# Recognition of a Mixed Helix-and-Strand Surface on a YcfA Family Protein

## The chemical problem of the site

The target was a bacterial YcfA family protein, of which the sequence used may be a single domain. Its binding site combined features that ask for different partners. A helix presented Glu9, Lys10, Leu13 and Thr14, so charged, greasy and polar groups lay close together. Beside it, strands offered Arg18, Val19 and Phe27, and loops added Glu21, His24 and Gln32. A binder had to cover the hydrophobic patches without leaving the charged groups unanswered.

Target sequence: MQRDKSKVEKGLLTKGFRVNENDHHYFIYYTQECKKTTVKTKTSHTKKMKTISDHLLSQMAKQCRLTKSDFLDLIDCPLTQDKYEQILKDRDILK

The binder was a nanobody, numbered here sequentially along its chain rather than by an antibody scheme.

Starting nanobody sequence: QVQLQESGGGLVQPGGSLRLSCAASGTDEPIYQFGWYRQAPGKERELVASITIPERALYAESVEGRFTISRDNVKNTLYLQMNSLKPEDTAMYYCRDLLSGSWGQGTQVTVSS

Here is the predicted structure of the unmutated complex.
């Protein structure tokens, strides 16, 4: 199932990700204490592509250390930043 | 296309304060990641502060405790309250919509006695 690229990008920004200042299609996760992490994902730089394919969504989910289902929940709102950060801690990605 | 306009710069003495504003137009949506940058003569442009929705601010070490970034989502406007200004804060200040990459034209801040 495809998703609108703009909505995916905005979803990431509401959940603790920040756009990298040197490359606008990289999103880096910052903790609730505003600490930069190694968790990052990217969207296509191509202006013609307005949607993100199901395959690319799966790749983004892996980069965010989530199942595809949890990634879509992160983007579509049910998975909060607090719960996402707890998942990362439970998997020893964060301390 | 997002258009950004800074205002509020000027000449101020050391220890003084200024409040910068950045109005966003050309979009009905809020700017999800807003930032203030500055560029002093002969130096590279550097991030000063940024803020997201929900509001979480990040500051450069050189301004922590002195500057406060804030936003008004209804007006789609970004603010930078600058207190305890120092001569080294002298620079052209730019706002940026980090998702679109758009820049404002800048507003000059000069801190000198």

In the starting model, the binder's CDR1 faced the target's helix, with Glu29 in a salt bridge with Lys10 and Tyr32 lying against Lys10, Leu13 and Thr14. CDR2 lay mainly over the target's Arg18, and CDR3 reached Glu21 through Arg96 and the greasy patch through Leu99. Both the structures and the changes in binding described here are a computational model's predictions, not observations.

## The CDR3 base and the CDR2 face

The first variant carried Arg96His, at the base of the binder's CDR3. It was predicted to bind about as well as the baseline, which was retained. The Arg96 side chain had hydrogen-bonded to the backbone of the target's Glu21; His96 lay against the target's His24 instead, while the binder's Leu47 gained contact with Glu21. The new contacts may simply have offset the lost hydrogen bond.

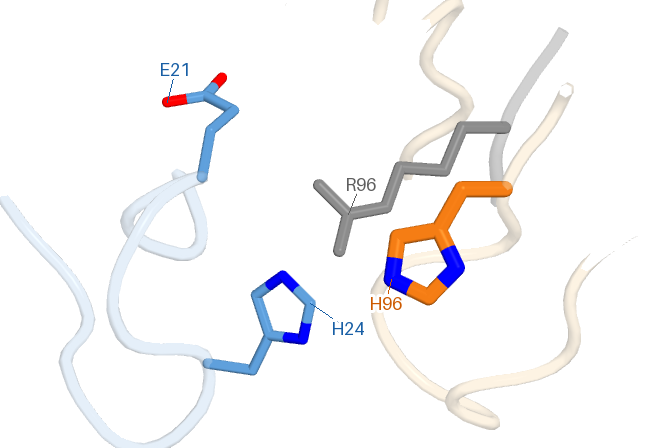
Close-up of Arg96His near the target's Glu21 and His24, with the old side chain in gray, the new one in orange and the target's residues in blue. In every panel, a dashed line is a polar contact in that particular model; a bond that most other predictions lack is treated as absent in the text.

The next variant combined two CDR2 mutations, Thr52Leu and Arg56Asp. It was predicted to impair binding, and the baseline stayed as it was. Thr52 had touched the target's Arg18, and Arg56 had hydrogen-bonded through its side chain to Gln81 and to the backbone of Gln32. Neither replacement could be placed reliably in the model. Asp56 is shorter than arginine and opposite in charge, so it probably could not take over those bonds, but the share owed to Leu52 is unknown.

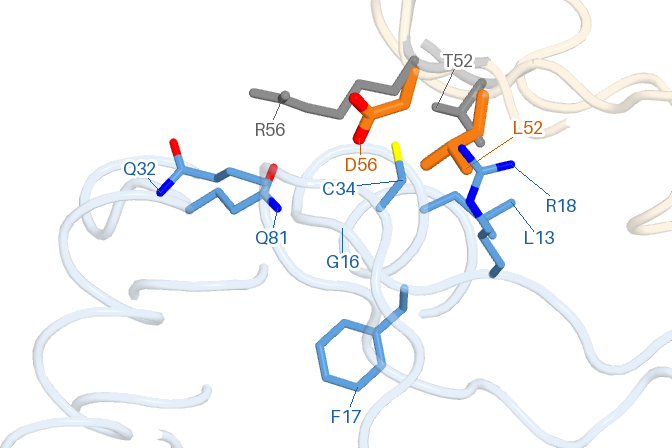
Close-up of Arg56Asp and Thr52Leu, laid onto the earlier design's pose, with the target's Leu13, Gly16, Phe17, Arg18, Gln32, Cys34 and Gln81.

In CDR3, Leu98Ala followed. This variant was expected to be a stronger binder, and it became the new baseline. Leu98 had made only marginal contact with the target's Val19 and His24, whereas the much smaller Ala98 sat firmly against Val19. The likeliest reading is that the bulkier leucine had fitted poorly there.

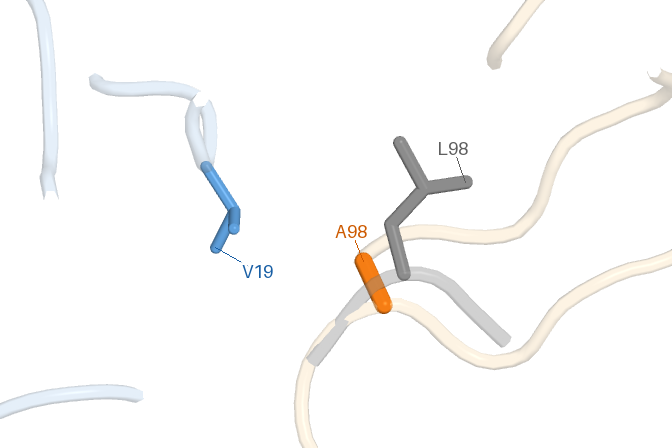
Close-up of Leu98Ala beside the target's Val19.

Thr52Asp then returned to CDR2, on the Ala98 background. It came out level with the baseline in the prediction and was not carried forward. Asp52 kept the contact with the target's Arg18 and added a salt bridge to it. The binder's Arg56 also gained a side-chain hydrogen bond to the backbone of Gly16, but it now lay near the like charge of Arg18, and Pro54 lost its contact with Thr14. These gains and losses may have cancelled.

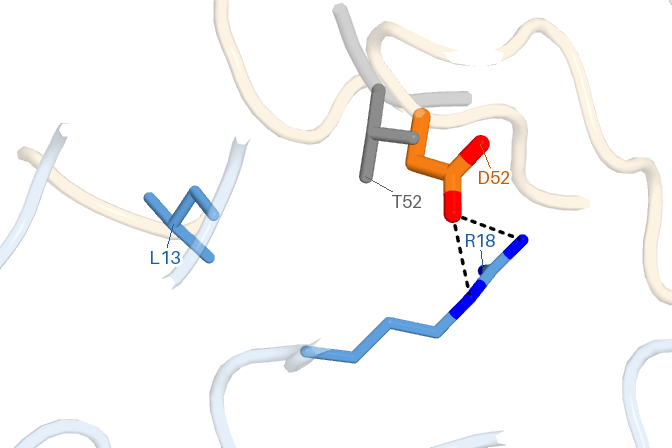
Close-up of Thr52Asp near the target's Leu13 and Arg18.

## CDR1 against the helix

One variant paired Tyr32Glu in CDR1 with Arg56Leu in CDR2. It was less likely to bind, by the model, and the baseline was kept. Glu32 held on to the target's Lys10 and Leu13 and formed a salt bridge with Lys10, but lost Thr14. Leu56 kept the hydrogen bond from its own backbone to Arg18, yet its side chain could not replace the arginine's hydrogen bond to Gln81. The new salt bridge evidently did not make up for the pair's combined losses, which cannot be divided between the two mutations.

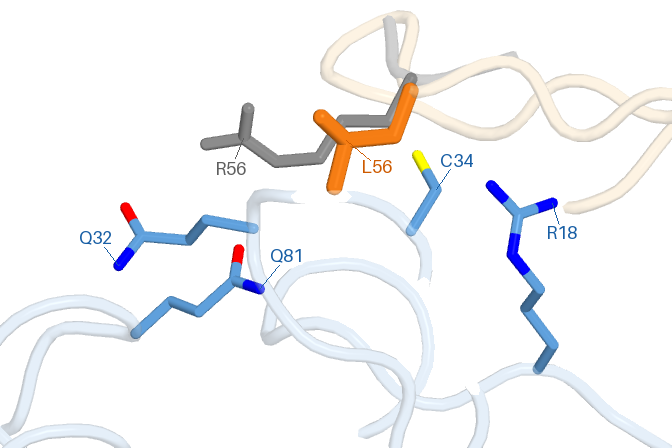
Close-up of Arg56Leu near the target's Arg18, Gln32, Cys34 and Gln81.

Another variant joined Gln33Glu in CDR1 to Leu99Ile in CDR3. It came out behind in the prediction, leaving the baseline unchanged. Gln33 had lain against the target's Leu13, Arg18 and Val19, with a side-chain hydrogen bond to the backbone of Val19; Leu99 had covered Glu9, Leu13 and Phe27. The model settled on no reliable position for either new side chain. A negative charge beside Leu13 and Val19 may have been unwelcome, but this variant cannot show which mutation did the harm.

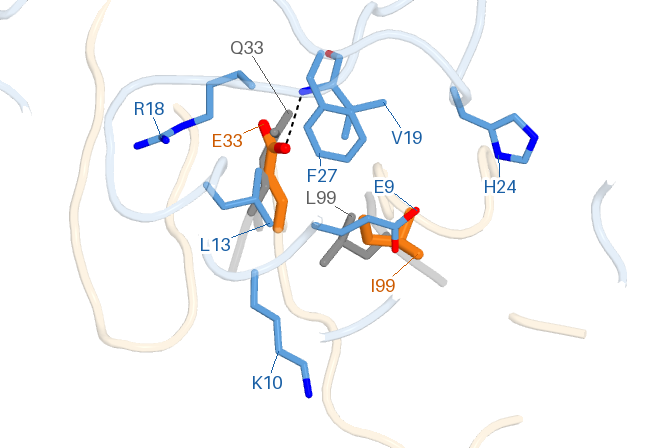
Close-up of Leu99Ile and Gln33Glu with the target's Glu9, Lys10, Leu13, Arg18, Val19, His24 and Phe27.

## The CDR3 tip over the greasy patch

Ala98Val was tested next, and it was predicted to impair binding, so Ala98 remained in the baseline. Val98 still touched the target's Val19, just as alanine had. The contacts therefore do not explain the loss; the branched side chain may have fitted less comfortably.

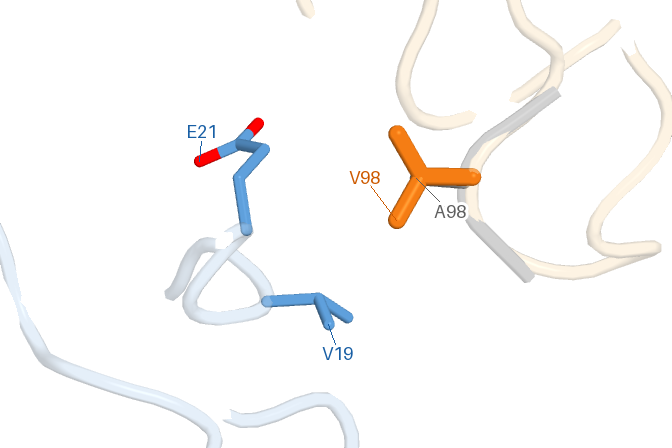
Close-up of Ala98Val near the target's Val19 and Glu21.

At the neighboring position, Leu99Lys was expected to be a weaker binder, and it was not adopted. Leu99 had rested on the target's Glu9, Leu13 and Phe27, but Lys99 had no dependable position in the model. A charged side chain is a poor substitute for leucine against the hydrophobic Leu13 and Phe27, which probably outweighed any attraction to Glu9.

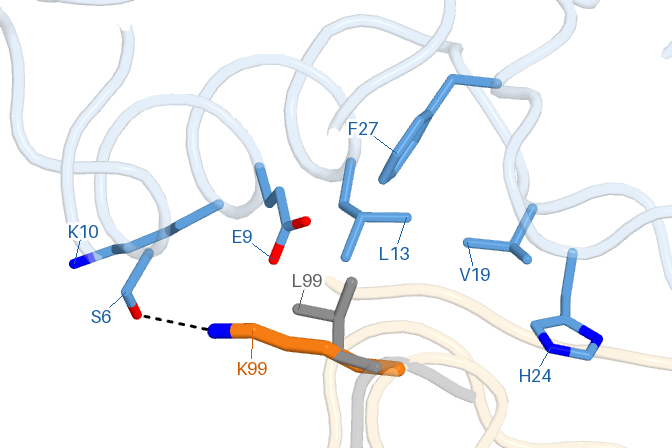
Close-up of Leu99Lys with the target's Ser6, Glu9, Lys10, Leu13, Val19, His24 and Phe27.

Leu99Arg put a different positive charge at the same site. This variant, too, was less likely to bind, by the model, and the baseline held. Here the new contacts were well defined: Arg99 formed a salt bridge with the target's Glu9 and a hydrogen bond with Ser6. It also lay against Lys10, a like charge, and gave up Leu13 and Phe27. The polar gains apparently did not repay the lost hydrophobic cover.

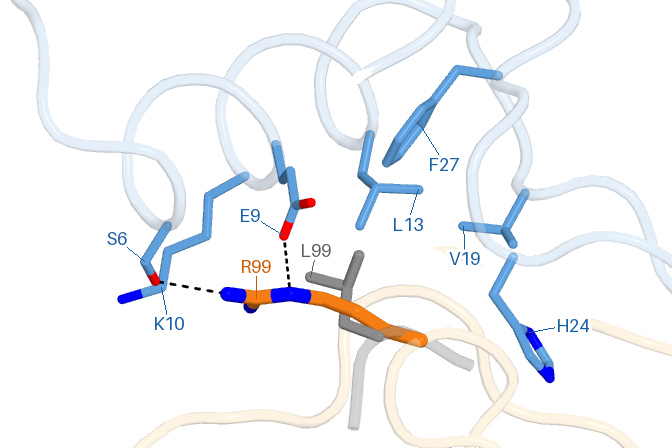
Close-up of Leu99Arg with the target's Ser6, Glu9, Lys10, Leu13, Val19, His24 and Phe27.

## The flanks: Leu58, Arg96 and Tyr32

A double variant combined Leu58Asn in CDR2 with Arg96Tyr in CDR3. It was predicted to impair binding severely, and neither mutation was kept. Leu58 had lain across the target's Arg18 and Tyr30, while Arg96 had only brushed Glu21 in this baseline. Neither new residue was placed with confidence. Asparagine is smaller and more polar than leucine and may have covered the strands poorly, though the damage cannot be assigned to one mutation.

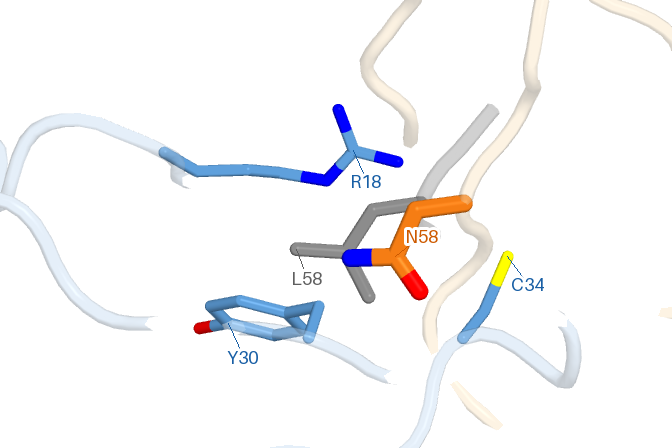
Close-up of Leu58Asn near the target's Arg18, Tyr30 and Cys34.

Arg96Lys tested the CDR3 base alone. It made little difference to predicted binding, and the baseline kept its arginine. Lysine made the same glancing contact with the target's Glu21 as arginine had. The preserved positive charge fits that neutral result.

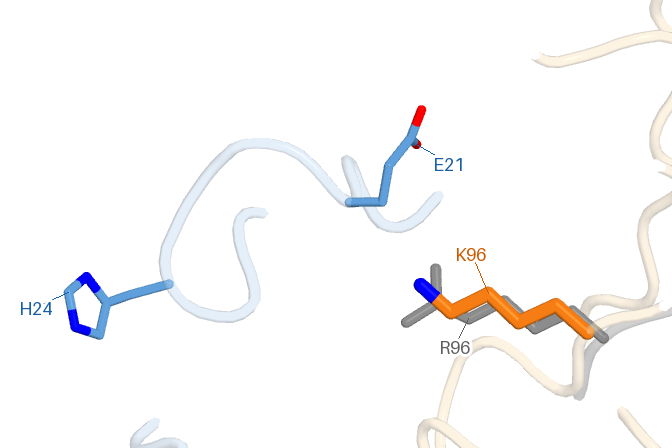
Close-up of Arg96Lys near the target's Glu21 and His24.

In CDR1, Tyr32Leu was examined by itself. It came out behind in the prediction, and Tyr32 was retained. Leu32 still touched the target's Lys10 and Leu13 but no longer reached Thr14. Leucine is smaller and lacks the aromatic ring, so it probably covered this part of the helix less fully.

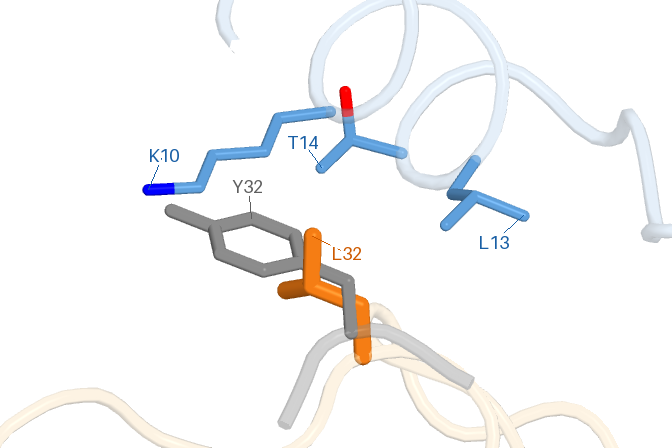
Close-up of Tyr32Leu against the target's Lys10, Leu13 and Thr14.

## Around Arg18, Val19 and Glu21

Thr52Asp was then combined with Ala98Met. The pair was predicted to improve binding, and both mutations entered the new baseline. Asp52 again formed its salt bridge with the target's Arg18, and Met98 touched Glu21 as well as Val19. Elsewhere in the binder, the Tyr37 side chain hydrogen-bonded to the backbone of Glu21, Leu47 met Glu21, and the backbone of Ser50 bonded to Arg18; Pro54 lost Thr14. Since Asp52 alone had been neutral, Met98 seems important to the gain, but it was not tested without Asp52, and the two may have worked together.

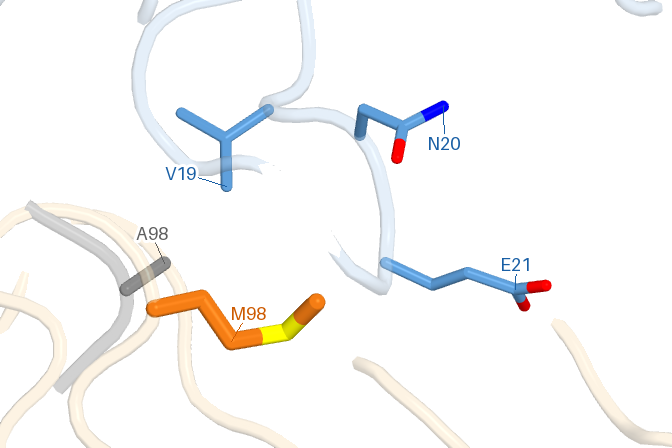
Close-up of Ala98Met near the target's Val19, Asn20 and Glu21.

The next variant paired Glu29Asp in CDR1 with Leu58Ile in CDR2. It was expected to be a weaker binder, and the baseline was unchanged. Asp29 preserved the salt bridge with the target's Lys10. Ile58 kept Arg18 and Tyr30 but lost Cys34, and Met98 lost its contact with Val19. The reshaped side chain at position 58 may have covered the strand less well, although the shorter acid at 29 cannot be cleared of blame.

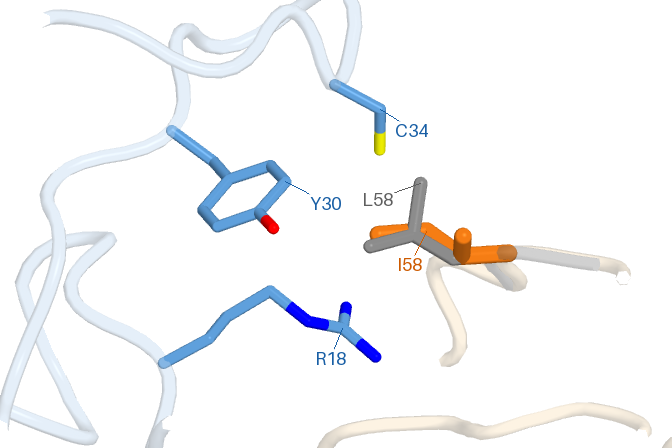
Close-up of Leu58Ile near the target's Arg18, Tyr30 and Cys34.

Met98Leu revisited CDR3. By the model it was less likely to bind, so Met98 stayed. Leu98 still met the target's Val19 and Glu21, while the hydrogen bond from the backbone of Ser50 to Arg18 disappeared. As with valine, a branched side chain may have suited this spot less well than an unbranched one.

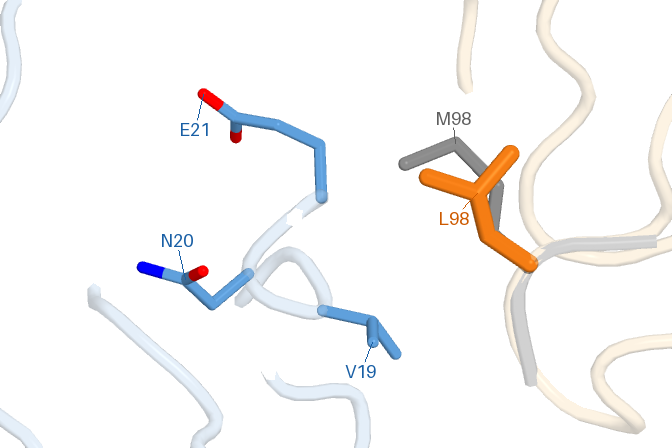
Close-up of Met98Leu near the target's Val19, Asn20 and Glu21.

## The CDR2 turn and the end of CDR3

Pro54Leu altered the turn of CDR2. It was predicted to improve binding by a large margin and was carried into the baseline. Pro54 had no lasting contact with the target in that baseline, whereas Leu54 lay against Thr14, and the neighboring Ile53 joined it there. In exchange, the Ser50 backbone lost its hydrogen bond to Arg18, and Met98 lost Val19. Added hydrophobic cover near the helix probably helped, but these modest contact changes do not fully account for so large an effect.

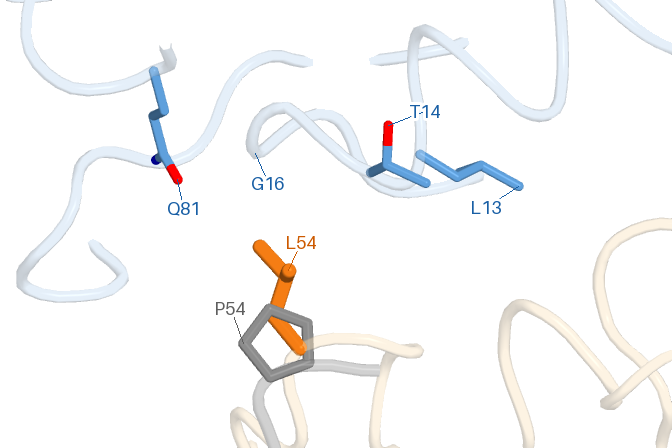
Close-up of Pro54Leu near the target's Leu13, Thr14, Gly16 and Gln81.

Gly101Asn was made toward the end of CDR3. It came out even with the baseline in the prediction and was not adopted. Gly101 had only grazed the target's His24, and Asn101 lay against it more fully. That extra contact apparently added little of value.

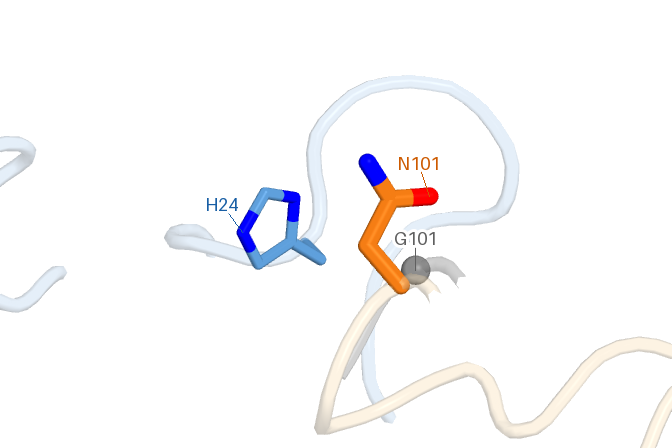
Close-up of Gly101Asn beside the target's His24.

The best design overall was therefore the baseline carrying Thr52Asp, Pro54Leu and Leu98Met relative to the start. It was predicted to bind far more strongly than the starting nanobody, and its interface was modelled with confidence.

Final nanobody sequence: QVQLQESGGGLVQPGGSLRLSCAASGTDEPIYQFGWYRQAPGKERELVASIDILERALYAESVEGRFTISRDNVKNTLYLQMNSLKPEDTAMYYCRDMLSGSWGQGTQVTVSS

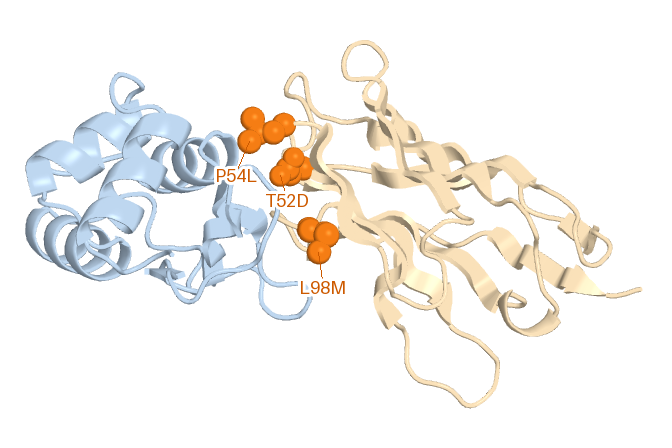
The whole final complex, with the target in pale blue, the binder in pale orange and the side chains that differ from the start shown as orange spheres.

## What this target wants from a binder

The predictions favored a hydrophobic core with charges placed around it. At binder position 99, leucine was preferred over the target's Glu9, Leu13 and Phe27: lysine and arginine each weakened predicted binding alone, and isoleucine did so alongside Gln33Glu. At position 32, tyrosine was favored against the helix. Leucine was worse by itself, and glutamate was worse in a pair despite its salt bridge.

In CDR2, leucine at position 54 gave the clearest predicted gain, near the target's Thr14. Leucine at 58 and arginine at 56 also appeared worth keeping, although their replacements were tested only in pairs. Aspartate at 52 answered the target's Arg18 but was neutral alone, and its value beside Met98 remains unresolved.

Position 98 seemed to depend on shape. Alanine outperformed the original leucine, and methionine succeeded together with Asp52, whereas valine and a return to leucine were both unfavorable. An unbranched side chain is the safer choice there. Position 96 was more tolerant, accepting histidine or lysine with little change, though tyrosine appeared in a severely weakened pair. The salt bridge from Glu29 to the target's Lys10 and the hydrogen bond from Gln33 to the backbone of Val19 persisted in the final model, but neither residue was tested in isolation.

The predictions advise most strongly against trading hydrophobic cover over Leu13 and Phe27 for charge, even when a new salt bridge forms. Nor was extra contact with the target's His24 a reliable route to improvement, since neither His96 nor Asn101 gained from it.